# Nanobody substitutions against EchA17

The target was the probable enoyl-CoA hydratase EchA17.

Target sequence: MTAAAPAAVIERRGAIALITLNRPDVLNAVNSELSMAVGTALQEFNNDPDLRVAVITGAGRAFCAGADLRALAAGERIHAEGHDEWGFAGLVKHFVDKPVIAAVNGFALGGGTEILLACDLAVIAEDTKLGLPEVKRGLAAAAGGLLRLPRQIPLKLALEVALTGEPIDAATAARWGLVNRVAPADQVVEVALELARKIAANAPLAVHASKRVVHRASNFGSDWSDELWEMNADELRTVFRSEDAKEGPRAFAEKRAPRWQGR

Starting nanobody, numbered sequentially along the chain: QVQLVESGGGLVQPGGSLRLSCAASGFTFSDYEMNWYRQVPGQGLEWVTSISTSGSTRYADSVKGRFTVSRDNPKSTVSLQMNSLKPEDTGVYYCMAVKGDYPPERHWGQGTQVTVSS

The two are predicted to dock like this:
């Protein structure tokens, strides 16, 4: 009986927030408590000036088994109370400026795959599969899988995954560019932390703006459009006028490590 | 009728050892990943270890190096060898069988008590 255990836990690893889904007895299935805990953790992470990157992983055997179907069958909501804008798992509609890495340590079909698709980077266990099997149950992937998958892999491959409900293995996911790294299950979190440390070593304003530009570029039809290039200039203006933009070239010329101030 | 029955729990002094066993019936044992969980007093249910259908093992950090999981498919049993036991290992230990699908099929045992006390 889980009397006091939070549905998700946030831990600090230097400048990295490690967020752990913590309903391992139900394979980290998403209910309202988990959605609230994750959404709150992301908000705290994004607002904390000492945290630069988040890593999201699952406790125990699974990353996330998707929506808690027993909660849904009992008439319970699975979104965070008062925060429908955060979407599934407090995450899939919850944009933060700071990078978020999925450390997919185990089972991740359905909503677990949708959480991965909402993260900026992904590391996956070599024995884990991804997929959107909802069609096999008369349902559909409603937490962004149908929206994000065709943006991240070629259309016919996205349709095959979504329409057949058949999973793909970790090697295939890496080959298609859906994940950045594949690792043994017991090393997934450490590999994700290594990626996070590389990002955290960089100038935070530049990282945030780069994330926004990369994501927003898909809102435009042509990479030659004036509107896209105006968006690019607007997003990067603060970066080029920052103190960190002066520090970077100075540190390079002086052959020393830069000291980022985030301003 | 699916059944998982744990055995081998008991009282042991710190530093001691116990071997838990879980006997399964009512399903094709070799198709399932087998897991051990524990309910520690005052805490939630904690995953301890798993052993895949192919025999690959995973362990929680708190038990790595001290616990060893194994399975015997012909006998439909999974075992947990617990060495160098600590008071914080005290709890009810459950085996759990899972077959990865959507949603994952899960079966739980009734648990066996492990008490580590001087």
């Amino acid at each position: 009986m889980t009397a006091a255990a939070p549905a998700a836990v946030i831990e600090r690893r230097g400048a990295i927030a490690l967020i752990t889904l913590n309903r391992p007895d139900v394979l980290n299935a998403v209910n309202s408590e988990l959605s609230m805990a994750v959404g709150t953790a992301l908000q705290e992470f994004n607002n904390d000036p000492d945290l630069r990157v988040a890593v999201i992983t699952g406790a125990g055997r699974a990353f996330c088994a998707g929506a808690d179907l027993r909660a849904l069958a009992a008439g319970e909501r699975i979104h965070a109370e008062g925060h429908d804008e955060w979407g599934f798992a407090g995450l899939v509609k919850h944009f933060v400026d700071k990078p978020v890495i999925a450390a997919v340590n185990g089972f991740a079909l359905g909503g677990g795959t949708e959480i991965l698709l909402a993260c900026d980077l992904a590391v996956i266990a070599e024995d884990t599969k991804l997929g959107l099997p909802e069609v096999k149950r008369g349902l559909a992937a409603a937490a962004g899988g149908l929206l994000r998958l065709p943006r991240q892999i070629p259309l016919k491959l996205a349709l095959e995954v979504a329409l057949t409900g058949e999973p793909i293995d970790a090697a295939t996911a890496a080959r298609w560019g859906l994940v950045n790294r594949v690792a043994p299950a017991d090393q997934v979190v450490e590999v994700a932390l290594e990626l996070a440390r590389k990002i955290a070593a960089n100038a935070p304003l530049a990282v945030h703006a780069s994330k926004r530009v990369v994501h927003r570029a898909s809102n435009f039809g042509s990479d030659w459009s004036d509107e896209l290039w105006e968006m690019n200039a607007d997003e990067l203006r603060t970066v080029f006028r920052s103190e960190d933009a002066k520090e970077g070239p100075r540190a390079f010329a002086e052959k020393r490590a830069p000291r980022w101030q985030g301003r | 009728q699916v059944q998982l029955v744990e055995s081998g729990g008991g009282l042991v002094q710190p530093g001691g050892s116990l071997r838990l066993s879980c006997a399964a019936s009512g399903f094709t044992f070799s198709d399932y990943e087998m897991n051990w969980y524990r309910q520690v007093p005052g805490q939630g249910l904690e995953w301890v270890t798993s052993i895949s259908t192919s025999g690959s093992t995973r362990y929680a950090d708190s038990v790595k190096g001290r616990f060893t999981v194994s399975r015997d498919n012909p006998k439909s049993t999974v075992s947990l060898q617990m060495n160098s036991l600590k008071p914080e290992d005290t709890g009810v230990y459950y085996c759990m069988a899972v077959k990865g699908d959507y949603p994952p099929e899960r079966h739980w045992g009734q648990g066996t008590q492990v008490t580590v006390s001087s």

All structures and outcomes described here were predicted by computation, and none has been tested experimentally.

## Round 1: R58Q+Y102L+P104S

R58Q+Y102L+P104S was predicted to bind worse than the starting sequence. It removed a positive charge from CDR2, and an aromatic ring and a rigid proline from CDR3. Neither nanobody settled into a reliable position on the target, so contacts could not explain the difference.

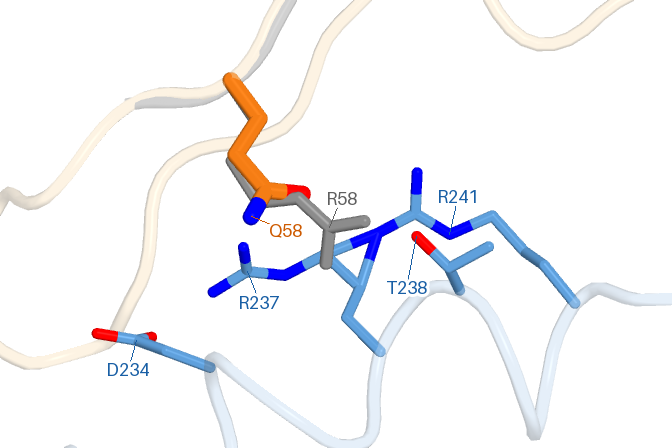
R58Q (old side chain gray, new orange) near target D234, R237 and R241 (blue), with the old binder laid onto the new pose. These views use one predicted model apiece and draw its polar contacts as dashes; the discussion ignores those that don't recur across predictions.

## Round 2: R58N+P104I

R58N+P104I was also inferior to the starting sequence by the score. It put a short amide in CDR2 and a branched hydrophobe in CDR3, but the binding mode remained undefined.

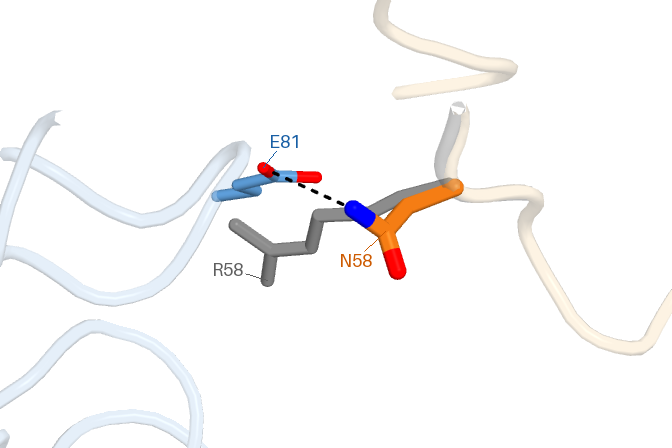
R58N near target E81, with the old binder laid onto the new pose.

## Round 3: R58F+G100R

R58F+G100R was computed to be unfavorable. CDR2 traded its arginine for a ring, while CDR3 traded a flexible glycine for an arginine. Again there was no dependable pose to interpret.

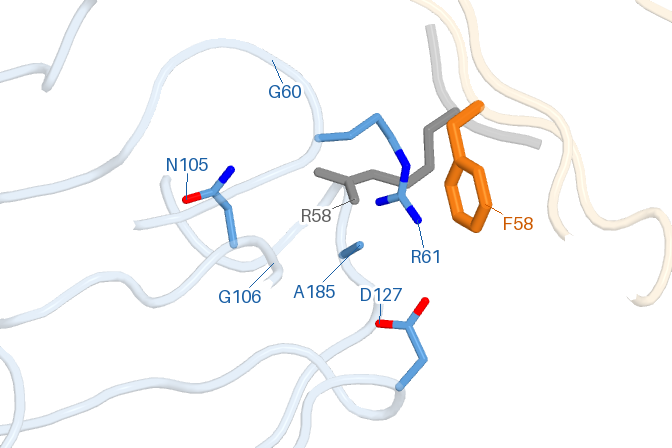
R58F beside target R61, N105, D127 and A185.

## Round 4: D101E

D101E gave a predicted loss. It kept the negative charge in CDR3 and lengthened the side chain by one methylene. Placement on the target stayed uncertain, leaving the loss unexplained, and the starting sequence remained the parent.

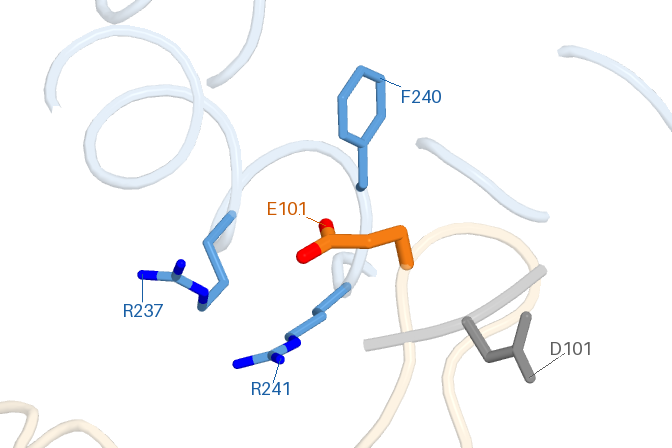
D101E near target R237, F240 and R241, with the old binder laid onto the new pose.

## Round 5: R58I+Y102W+R106Y

With R58I+Y102W+R106Y, the modelled interface improved greatly, and a well-defined pose appeared for the first time. In CDR3, W102 lay against target L109, G110, P133, E134 and R137. Y106 covered target V26 and L27 and hydrogen-bonded to target R70. In CDR2, I58 rested on target R61.

Aromatic rings suit such surfaces, since they can cover both hydrophobic residues and the aliphatic stems of charged ones. The two rings plausibly anchored CDR3, though this round could not apportion credit among the three substitutions. The variant became the parent sequence.

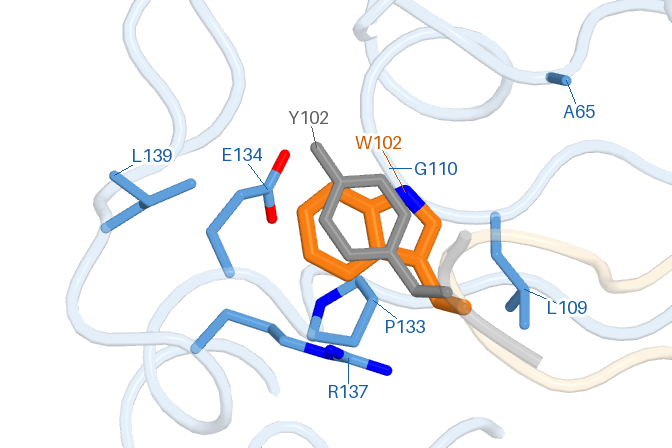
Y102W among target L109, G110, P133, E134 and R137.

## Round 6: Y59V+P104T+Y106W

Y59V+P104T+Y106W was predicted to bind far worse, and the pose was no longer well defined. In the parent, Y59 of CDR2 had no persistent target contact, whereas P104 sat against target L27, A65 and F107, and Y106 touched target V26, L27 and R70.

Threonine may have been too polar for the first patch, or tryptophan too bulky for the second. An indirect effect of Y59V was also possible. None was kept.

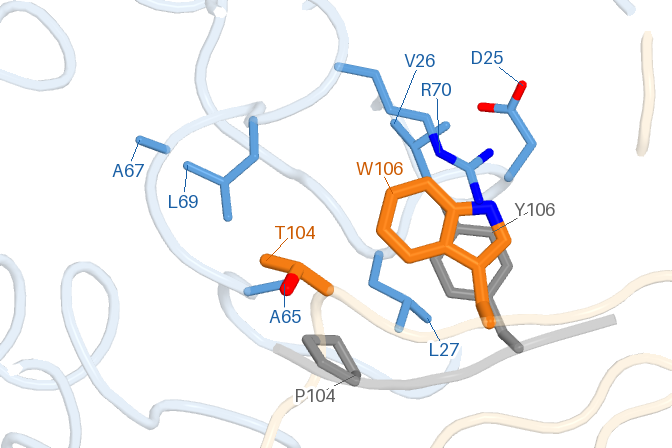
P104T and Y106W near target V26, L27, A65 and R70.

## Round 7: I58R

I58R, which restored the original CDR2 residue, was computed to be favorable. Isoleucine had only leaned on target R61. Arginine formed a salt bridge with target D127, hydrogen-bonded to the backbone of target N105 and lay against target A185. These interactions apparently outweighed the cost of bringing its charge close to target R61.

The reversion also showed that the pose gained in round 5 did not need I58: the two CDR3 substitutions together were sufficient. This became the parent sequence.

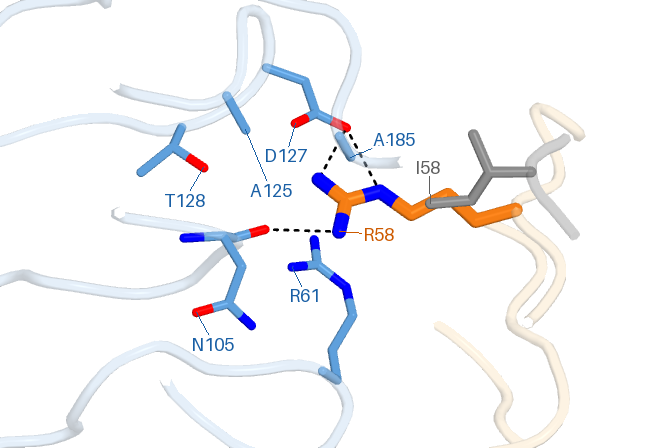
I58R with target R61, N105, D127 and A185.

## Round 8: E33K

E33K caused a large predicted loss. In the parent, E33 of CDR1 lay against target R61 and formed a salt bridge with it. With lysine there, the nanobody had no reliable placement. Reversing the charge presumably turned attraction into repulsion, in a region that already held the nanobody's R58. E33 was retained.

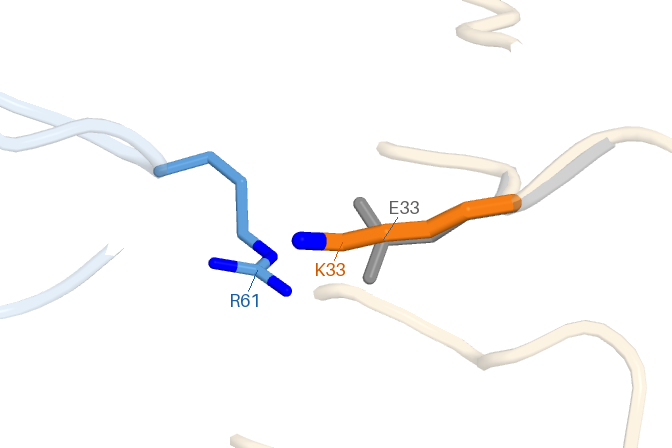
E33K beside target R61, with the variant laid onto the earlier design's pose.

## Round 9: R58Y

The modelled interface deteriorated with R58Y, although the pose survived. Tyrosine still touched target A185 and hydrogen-bonded to target D127, but the salt bridge and the bond to the target N105 backbone were gone.

Removing the like-charge encounter with target R61 evidently did not compensate. Taken with the isoleucine comparison, this suggested that the site rewarded arginine's charge and multiple hydrogen-bond donors. R58 stayed.

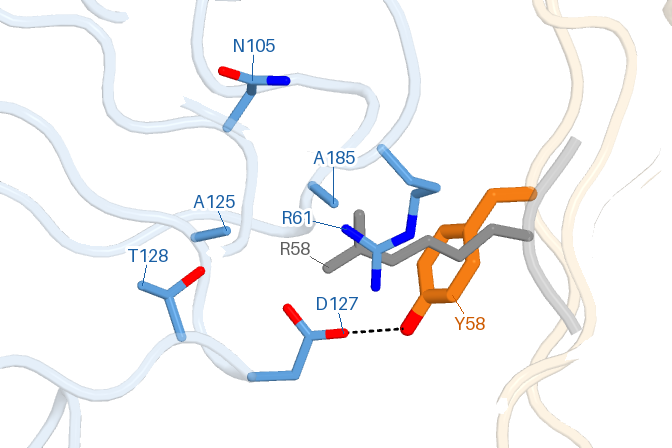
R58Y with target R61, N105, D127 and A185.

## Round 10: R58N+D101Y+Y106L

R58N+D101Y+Y106L was far inferior by the score and yielded no trustworthy pose. Asparagine could not reproduce the salt bridge from R58 to target D127, and leucine removed the ring covering target V26 and L27. Tyrosine added bulk where D101 had only grazed target F107. Any of these might have contributed, and the parent was unchanged.

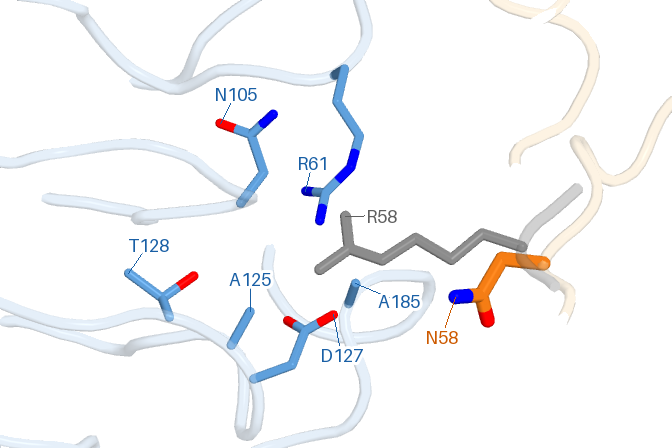
R58N near target R61, N105, D127 and A185.

## Round 11: W102F+P104L

W102F+P104L produced a predicted gain. The smaller F102 kept the contacts with target P133, E134 and R137, including the hydrogen bond from its own backbone to R137. It gave up target F107, L109 and G110 but reached L139. L104 retained proline's contacts with target L27 and F107 while losing A65.

Elsewhere, the nanobody's V98 now packed against target F107, D101 against target L109, and framework W47 against target R61. CDR3 thus seemed to have reseated, with neighbors taking over surfaces that tryptophan had covered. The two substitutions could not be judged separately, and both entered the parent sequence.

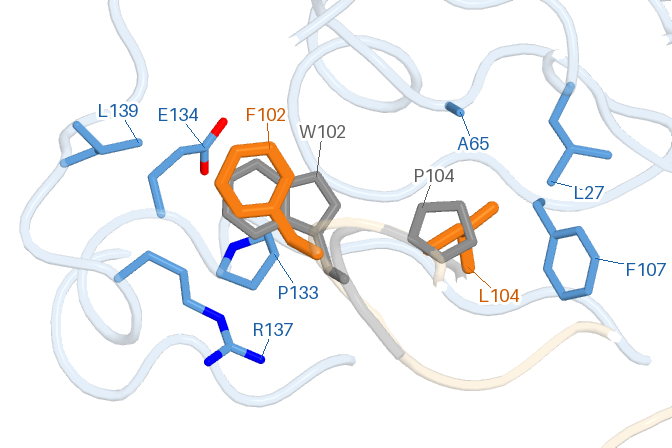
W102F and P104L with target L27, F107, P133, E134, R137 and L139.

## Round 12: R58Y+V98S+Y106D

R58Y+V98S+Y106D was computed to be strongly unfavorable, leaving the binding mode unresolved. R58Y again removed the salt bridge to target D127. Serine replaced the valine touching target F107, and aspartate replaced the ring over target V26 and L27.

R58Y alone had preserved the pose in an earlier parent, so putting polar groups on these hydrophobic patches probably added to the damage. The variant was discarded.

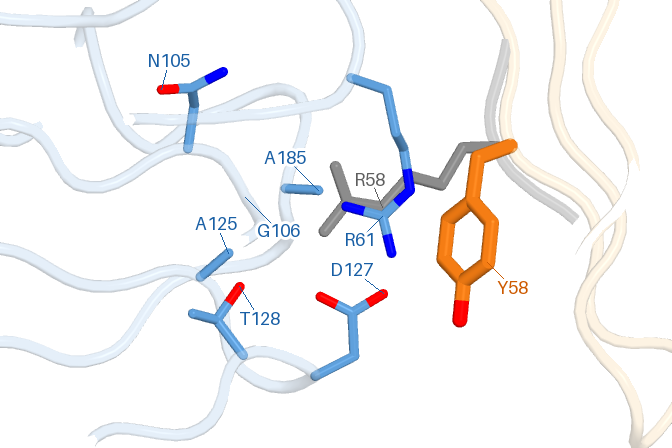
R58Y near target N105, D127 and A185, with the variant laid onto the earlier design's pose.

## Round 13: S50R+V98A

The modelled interface deteriorated sharply with S50R+V98A, and no dependable pose remained. S50 in CDR2 had just brushed target R61, so arginine there could have introduced both crowding and repulsion. Alanine at 98 offered less surface to target F107 than valine had. Either could account for the result, and neither was kept.

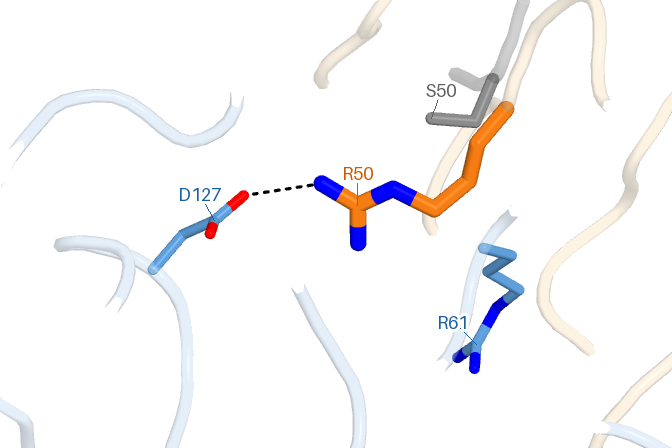
S50R near target R61 and D127.

## Round 14: Y32F+F102Y

Y32F+F102Y left the predicted binding essentially unchanged. Position 32 in CDR1 made no lasting target contact with either ring. Y102 preserved the packing on target P133, E134 and R137 and the backbone hydrogen bond to R137, but no longer touched target L139. The nanobody's D101 also lost contact with target L109. The added hydroxyl appeared tolerable without offering an advantage, so the parent stood.

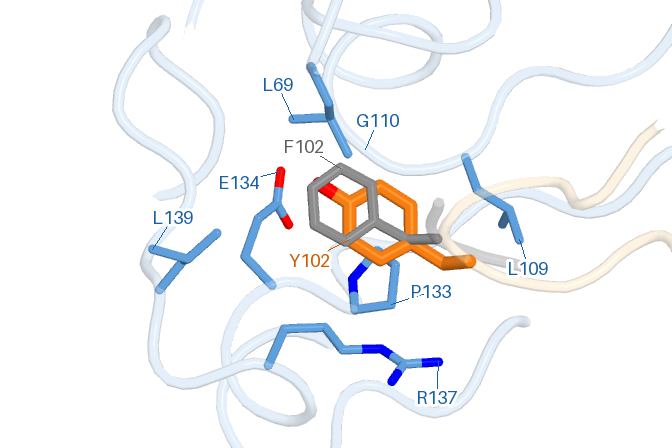
F102Y with target P133, E134, R137 and L139.

## Round 15: E33Q+F102A+P103A

E33Q+F102A+P103A was predicted to bind much worse, with no reliable pose. Glutamine neutralized the nanobody's salt-bridge partner for target R61. The alanines removed the ring lying on target P133, E134, R137 and L139, and the proline touching target L69 and R137, which may also have stiffened CDR3. With so much altered at once, no single cause could be assigned, and the parent was retained.

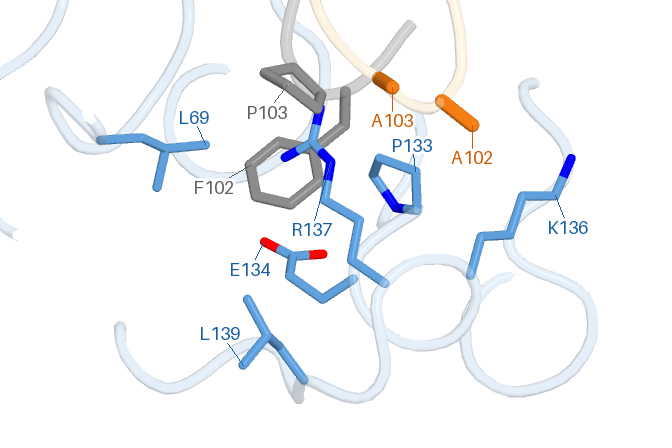
F102A and P103A near target L69, P133, E134, R137 and L139.

## The resulting design

The best design overall came from round 11 and was predicted to bind far better than the start, with a well-defined interface. Its net substitutions were Y102F+P104L+R106Y, all in CDR3.

Final sequence: QVQLVESGGGLVQPGGSLRLSCAASGFTFSDYEMNWYRQVPGQGLEWVTSISTSGSTRYADSVKGRFTVSRDNPKSTVSLQMNSLKPEDTGVYYCMAVKGDFPLEYHWGQGTQVTVSS

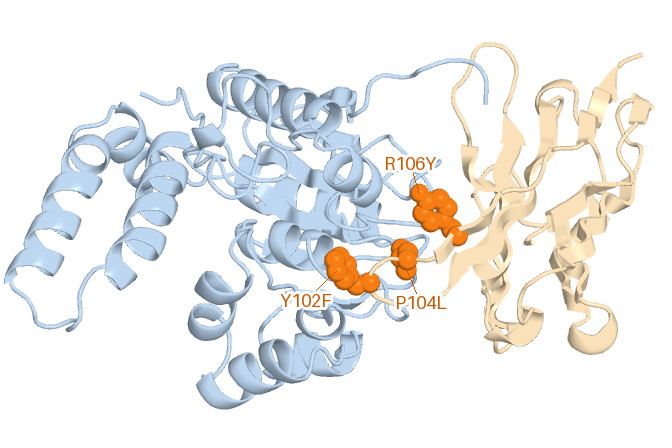
The whole final complex, with the target pale blue, the nanobody pale orange and side chains that differ from the start as orange spheres.

## What the predictions favored against EchA17

The predictions favored a largely hydrophobic CDR3. It placed an aromatic ring at 102 against target P133, E134 and R137, with phenylalanine and tyrosine performing similarly, and a tyrosine at 106 over target V26 and L27. V98 and L104 covered target F107, with L104 also reaching L27, while P103 met target L69 and R137. These preferences came from combined substitutions, so their individual weights remained uncertain.

The clearest single-position evidence concerned charge. The models preferred glutamate to lysine at 33, opposite target R61, and arginine to isoleucine or tyrosine at 58, facing target D127 and the N105 backbone.

The framework also contributed contacts, though it was never varied. Y37 and W47 engaged target R61, K64 formed a salt bridge with target D186, and L45, Y94 and W108 lay against target M1.

The main thing to avoid, by these predictions, was a positive charge at 33. More tentatively, they argued against arginine at 50, small or polar replacements at the hydrophobic CDR3 contacts, and exchanging Y106 for tryptophan, leucine or aspartate.